The target is bacterial peptide chain release factor 2, or a portion of it.

Target sequence: MNEVLNMIDDLKKVKQKLVSGDTAGAIKLIDESVAYKEKEVKDFETWLEEEERLAASKMQSPSESQYDLPFPEGVR

Starting binder sequence: SLPVVRHNRRLVKPVKKAYRLAIKLIKYFKAGDPPKTRKVAKKLVKTIDIIIDLLEELVKNWDSYSEEDKEFIAFVVRQSHSMLIN

Folding the sequences together gives this model.
């Protein structure tokens, strides 16, 4: 739960700076390395697609865990 | 569970859009282009609102999730958060 609340709080801060016209302040809150994360973002999305496919296929015979895939390399 | 994985996929889609808008925001701001900066900032605000709504749905339903689903949500949210925020 704390992870969800923390993301909401941080996104509200970014929104508040953008709405007030403080674009420099909003950019300071945004990850400065954002341009280097393209592969990690793609791998994360692909991983989630596969998790959905596996979850859909497990209706008949659930194993010990519903979340079996290793996390993709390079995600921070 | 399938519903939890699908909700997280619904969440990650606008997070990826916000990531790409953030790249454009930085680019146009550093280039000194106020009209383009303002345009991207408005799109980013709208995308952030979508993300917040989906996150608040997770908060609202939190007690209904299994411990395994809670761990999955926490992981997806940590990764999504780190894509956008320093």
């Amino acid at each position: 739960m704390n992870e969800v609340l923390n993301m909401i709080d941080d996104l509200k801060k970014v929104k508040q700076k953008l709405v007030s016209g403080d674009t420099a302040g909003a950019i300071k809150l945004i990850d400065e390395s954002v341009a280097y994360k393209e592969k990690e973002v793609k791998d994360f999305e692909t991983w989630l697609e596969e998790e959905e496919r596996l979850a859909a296929s497990k209706m008949q015979s659930p194993s010990e865990s519903q979340y079996d895939l290793p996390f993709p390399e390079g995600v921070r | 569970s399938l519903p939890v994985v699908r909700h997280n996929r619904r969440l990650v889609k606008p997070v990826k859009k916000a990531y790409r808008l953030a790249i454009k925001l930085i680019k146009y701001f550093k280039a000194g282009d106020p009209p383009k900066t303002r345009k991207v900032a408005k799109k980013l605000v709208k995308t952030i609102d979508i993300i917040i709504d989906l996150l608040e749905e997770l908060v609202k339903n939190w007690d209904s999730y299994s411990e395994e689903d809670k761990e999955f949500i926490a992981f997806v949210v940590r990764q999504s958060h780190s894509m956008l925020i320093n």

All structures and binding effects described here are predicted by computation, not measured in the laboratory.

The first trial is R6K/L55F. Binder R6 forms a salt bridge with target E52, and binder L55 lies against target V4, M7 and I8. Predicted binding is essentially unchanged, so the parent sequence, the best design so far, stays. K6 touches E52 without the salt bridge, while F55 also reaches target L11. Both mutations may be tolerated, or their effects may cancel.

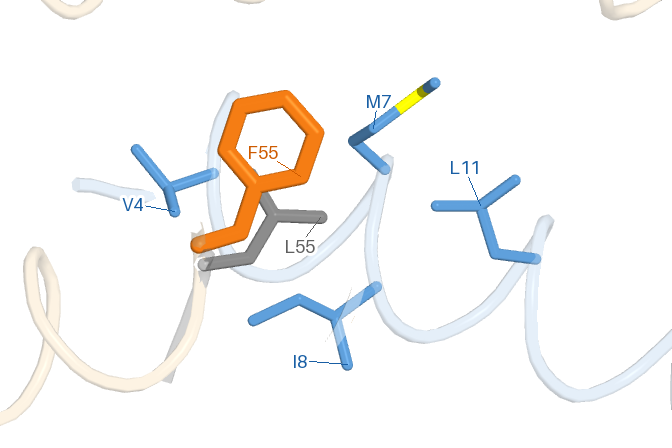
L55F beside target V4, M7, I8 and L11, with the old side chain gray, the new one orange and target residues blue. The close-ups each come from a single predicted structure, whose polar contacts are dashed; a bond that most other predictions lack is treated as absent in the text.

In Q79K/S82K, binder Q79 starts against target F44 and V75, and S82 makes a backbone hydrogen bond to target K37. The variant scores level with the parent and is set aside. K79 keeps F44 but loses V75. K82 retains the hydrogen bond, which needs no particular side chain.

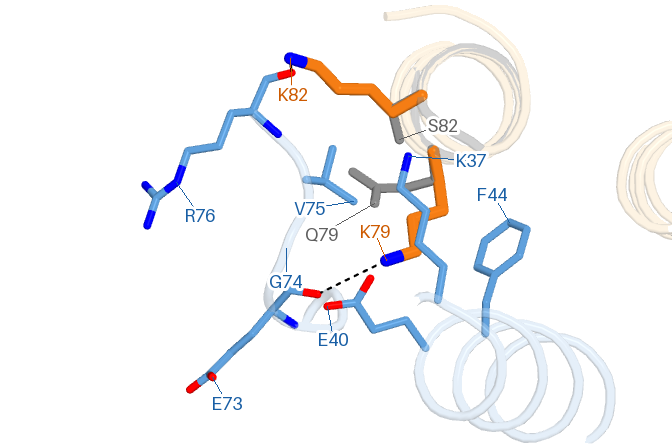
Q79K and S82K near target K37, F44 and V75.

K16Y/N86W changes binder K16, which touches target V41 and forms a salt bridge with E45, and N86, which touches target D31 and bonds backbone to backbone with L29. The pair is predicted to weaken binding and is dropped. Y16 keeps only V41, and W86 only D31. Losing the charge pair with E45 is a plausible cause, though neither mutation is tested alone.

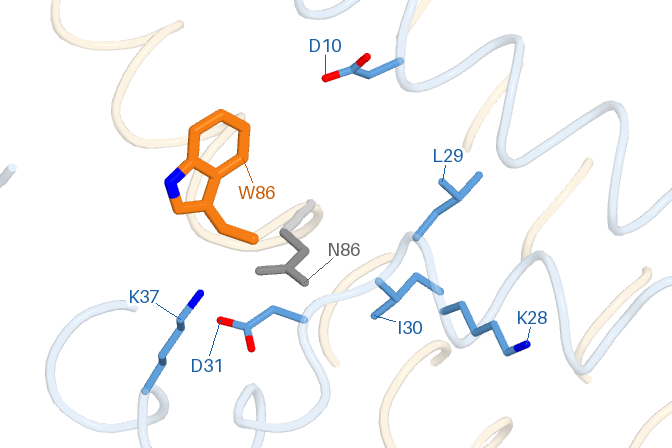
N86W near target L29, I30 and D31.

Next comes L2Y/L84V. Binder L2 rests on target A55 and A56, and L84 shares a backbone hydrogen bond with target D31. Predicted binding is about the same, and the parent stays. Y2 adds target E52 and M59, while V84 loses the bond and only grazes M7, L11, I30 and V34. A gain at one end may offset a loss at the other.

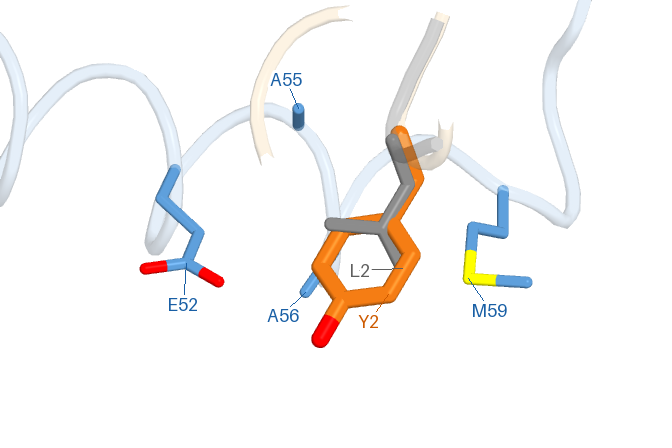
L2Y against target E52, A55, A56 and M59.

Q79K/I85V again replaces the glutamine beside target F44 and V75, and shortens binder I85, which touches target D10. It scores alongside the parent and is not kept. V85 still meets D10. K79 stays on F44 and this time forms a salt bridge with target E40 and a hydrogen bond to the G74 backbone, with no evident benefit.

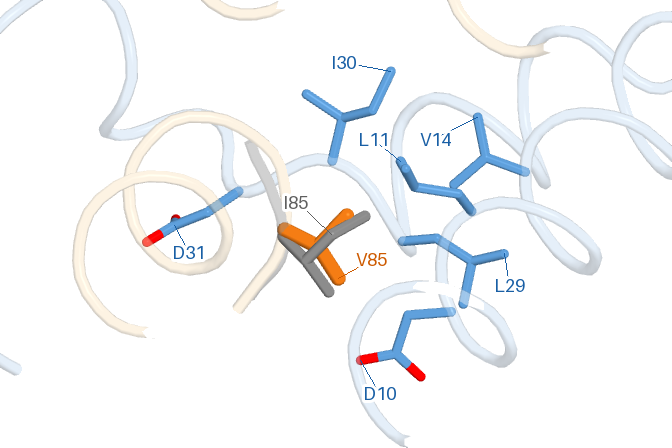
I85V near target D10, L11 and V14.

F72L/A74D alters the binder's third helix, where F72 contacts target W47, L48, E51 and Y67, and A74 contacts E3. Predicted binding is little changed, so the parent stands. L72 retains only W47, suggesting that the ring's wider reach is dispensable. D74 hydrogen-bonds to the target M1 backbone, but binder R78 loses its salt bridge with target E3.

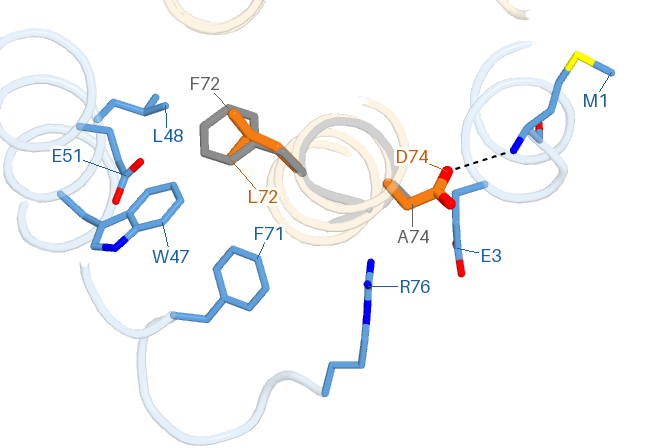
F72L and A74D with target M1, E3, W47, L48 and E51.

Y19W/Q79K pairs the same mutation beside target F44 and V75 with one at binder Y19, which lies against target V34, K37 and V41 and hydrogen-bonds to the V34 and E38 backbones. The variant is predicted to bind better and becomes the parent sequence. W19 keeps the bond to V34 and covers V34, E38 and V41, while K79 touches F44. Since Q79K brought no gain in its earlier pairings, tryptophan is the likelier contributor, perhaps because its broader ring buries more of the valines' surface.

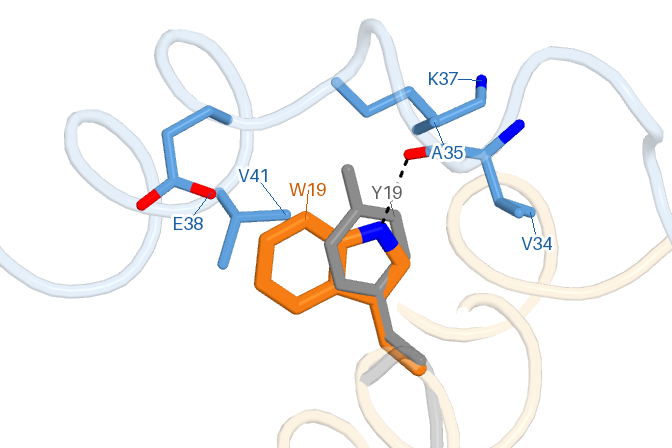
Y19W beside target V34, K37, E38 and V41.

In I48L/F72L, binder I48 sits on target L11 and V14, and F72 on target W47, L48 and E51. Predicted binding holds steady, and neither mutation is carried forward. The binder's new L48 keeps both contacts and adds target K15, while L72 again keeps only W47. Leucine presumably supplies enough nonpolar surface at both sites.

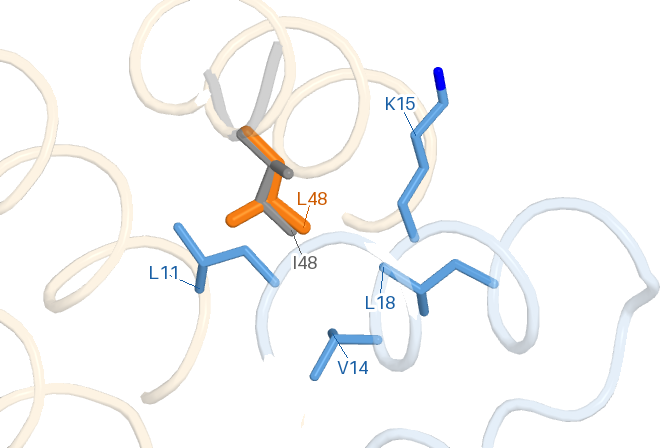
I48L among target L11, V14, K15 and L18.

N8M/N86P replaces binder N8, which only brushes target L48, and N86, now touching just target D31. Predicted binding is improved, and both mutations enter the parent sequence. M8 settles against L48, a better chemical match for leucine than a polar amide. P86 stays on D31 and may stiffen the binder's tail. Either could account for the gain.

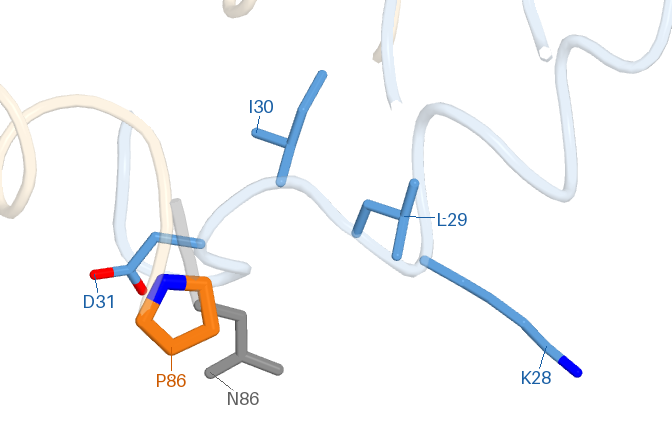
N86P beside target K28, L29, I30 and D31.

L55Q/H81F changes binder L55, against target V4, M7 and I8, and H81, which touches target N6, M7 and D10 and hydrogen-bonds to D10. It scores below the parent and is discarded. Q55 bonds to the V4 backbone but puts a polar group in a hydrophobic patch. F81 keeps the same neighbors but cannot hydrogen-bond to D10. Both mismatches could contribute.

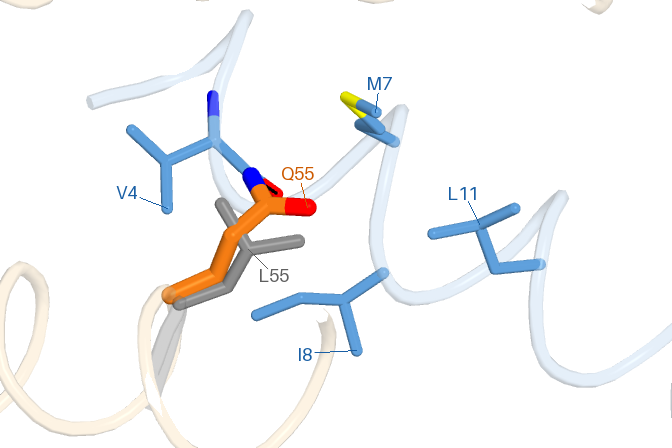
L55Q beside target V4, M7, I8 and L11.

I48R/L84E puts charges at binder I48, on target L11 and V14, and at L84, whose backbone bonds to target D31. Predicted binding is greatly reduced, and the parent stays. The model cannot place this variant reliably, so its contacts are unknown. The cost of burying charge among nonpolar residues is a reasonable guess.

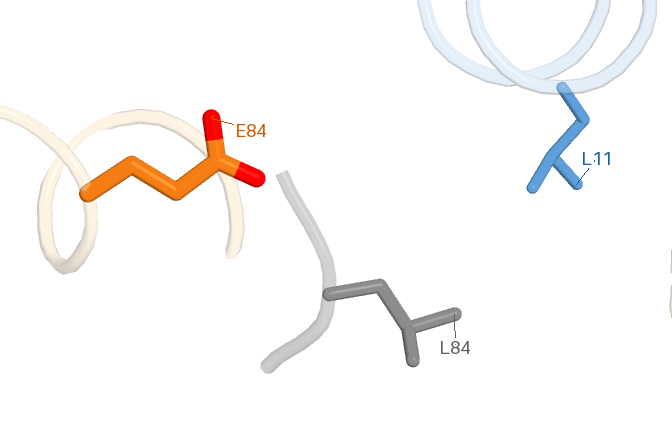
L84E near target L11, with the variant laid onto the parent's pose.

V5I/I85F enlarges binder V5, which meets target E51 and E52, and I85, which meets target D10. The combination is predicted to strengthen binding and becomes the parent sequence. I5 extends to target Y67, and F85 adds target L11 and V14. Binder S1 and E68 also pick up Y67. Fuller hydrophobic coverage probably helps, though the credit cannot be divided between the mutations.

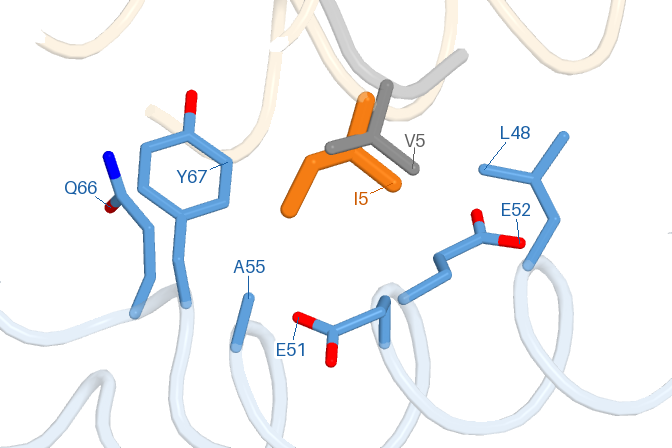
V5I near target E51, E52 and Y67.

In L25K/I48E, binder L25 starts against target T23 and I27, and I48 against target L11 and V14. The variant scores far below the parent and is dropped. K25 leaves its old partners for target L18. E48 hydrogen-bonds to the target K15 backbone but holds its carboxylate beside L11 and V14. Both large losses so far involve a charge at binder position 48, which suggests it needs to stay nonpolar, although each came with a second charged mutation.

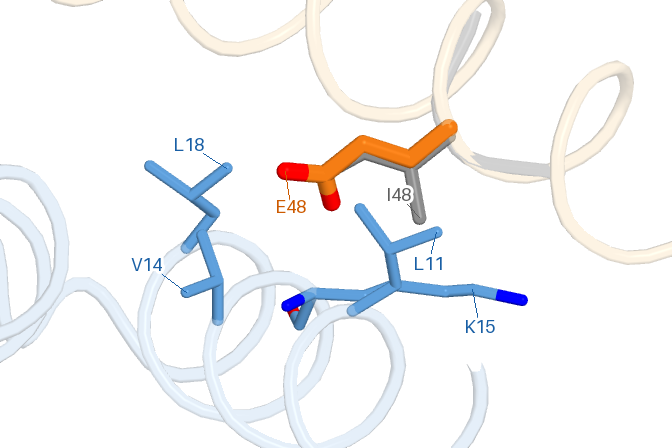
I48E among target L11, V14, K15 and L18.

E68K/F72Y changes binder E68, touching target Y67, and F72, touching target W47, L48 and Y67. Predicted binding is unchanged, or nearly so, and the parent is retained. K68 all but leaves Y67, while Y72 keeps the ring's contacts and hydrogen-bonds to target E51. That bond may add little because water competes for it.

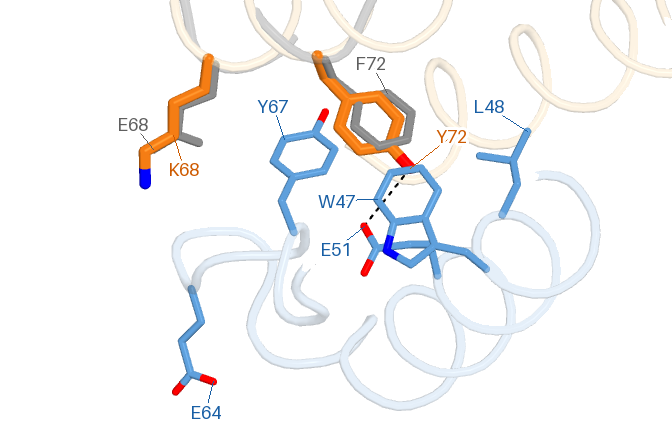
E68K and F72Y near target W47, L48, E51 and Y67.

I48V/V77I shrinks binder I48, on target L11 and V14, and enlarges V77, on target E3, V4 and M7. It scores about even with the parent and is not adopted. V48 keeps only L11, and I77 has the same partners as valine. Small size changes appear acceptable here as long as the side chains remain hydrophobic.

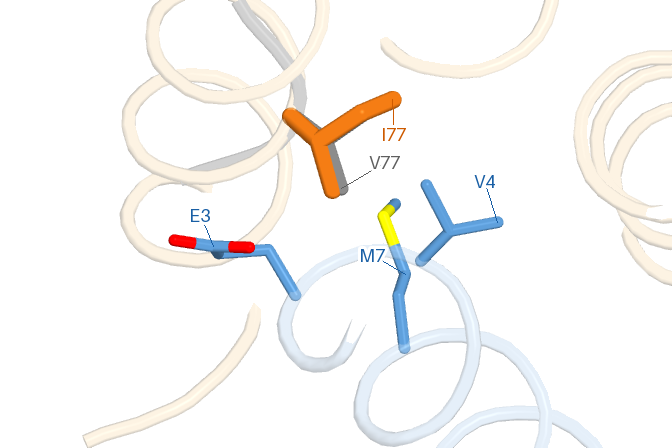
V77I against target E3, V4 and M7.

W19Y/E71R restores tyrosine in place of binder W19, which covers target V34, E38 and V41, and reverses the charge of E71, which has no lasting target contact. The variant is predicted to bind much worse and is dropped. Y19 regains target K37 and the bond to the E38 backbone, and R71 makes no lasting contact either. The direction fits a preference for tryptophan, but the contacts do not explain so large a drop, and E71R may act indirectly.

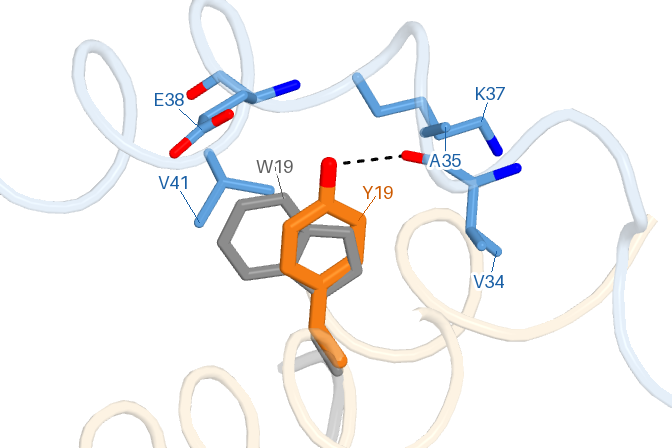
W19Y beside target V34, K37, E38 and V41.

The best design overall carries V5I/N8M/Y19W/Q79K/I85F/N86P. It scores far above the starting binder, and its interface is predicted with confidence.

Final binder sequence: SLPVIRHMRRLVKPVKKAWRLAIKLIKYFKAGDPPKTRKVAKKLVKTIDIIIDLLEELVKNWDSYSEEDKEFIAFVVRKSHSMLFP

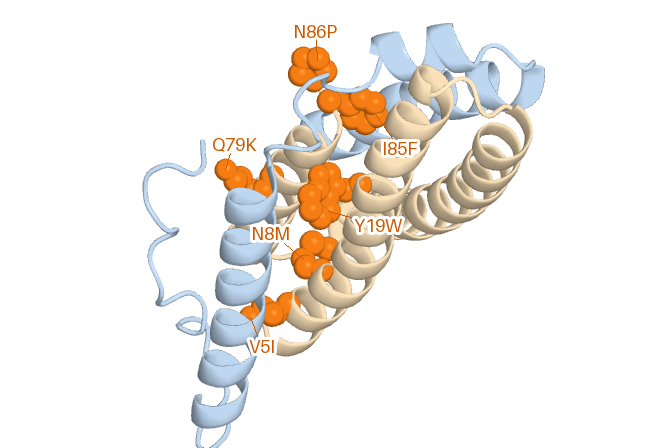
The final complex, with the target pale blue, the binder pale orange and side chains that differ from the start as orange spheres.

For this target, the predictions favor broad hydrophobic coverage with polar partners alongside. The target helix bearing V4, M7, I8, L11 and V14 suits nonpolar binder residues: isoleucine, leucine or valine at 48, leucine or phenylalanine at 55, and probably phenylalanine at 85. Target V34 and V41 appear to prefer tryptophan at binder 19. The best design also sets methionine at 8 against target L48, isoleucine at 5 against Y67 and leucine at 25 against I27, and ends in proline. Binder 72 is more forgiving, accepting phenylalanine, tyrosine or leucine against target W47.

Among polar contacts, the predictions support keeping binder K16 with target E45 and binder H81 with target D10, while extra hydrogen bonds at the margins show no clear benefit. Since the mutations all come in pairs, these assignments are inferences. The changes to avoid are polar or charged side chains in the hydrophobic patches, above all a charge at binder 48, with similar caution at 25, 55 and 84.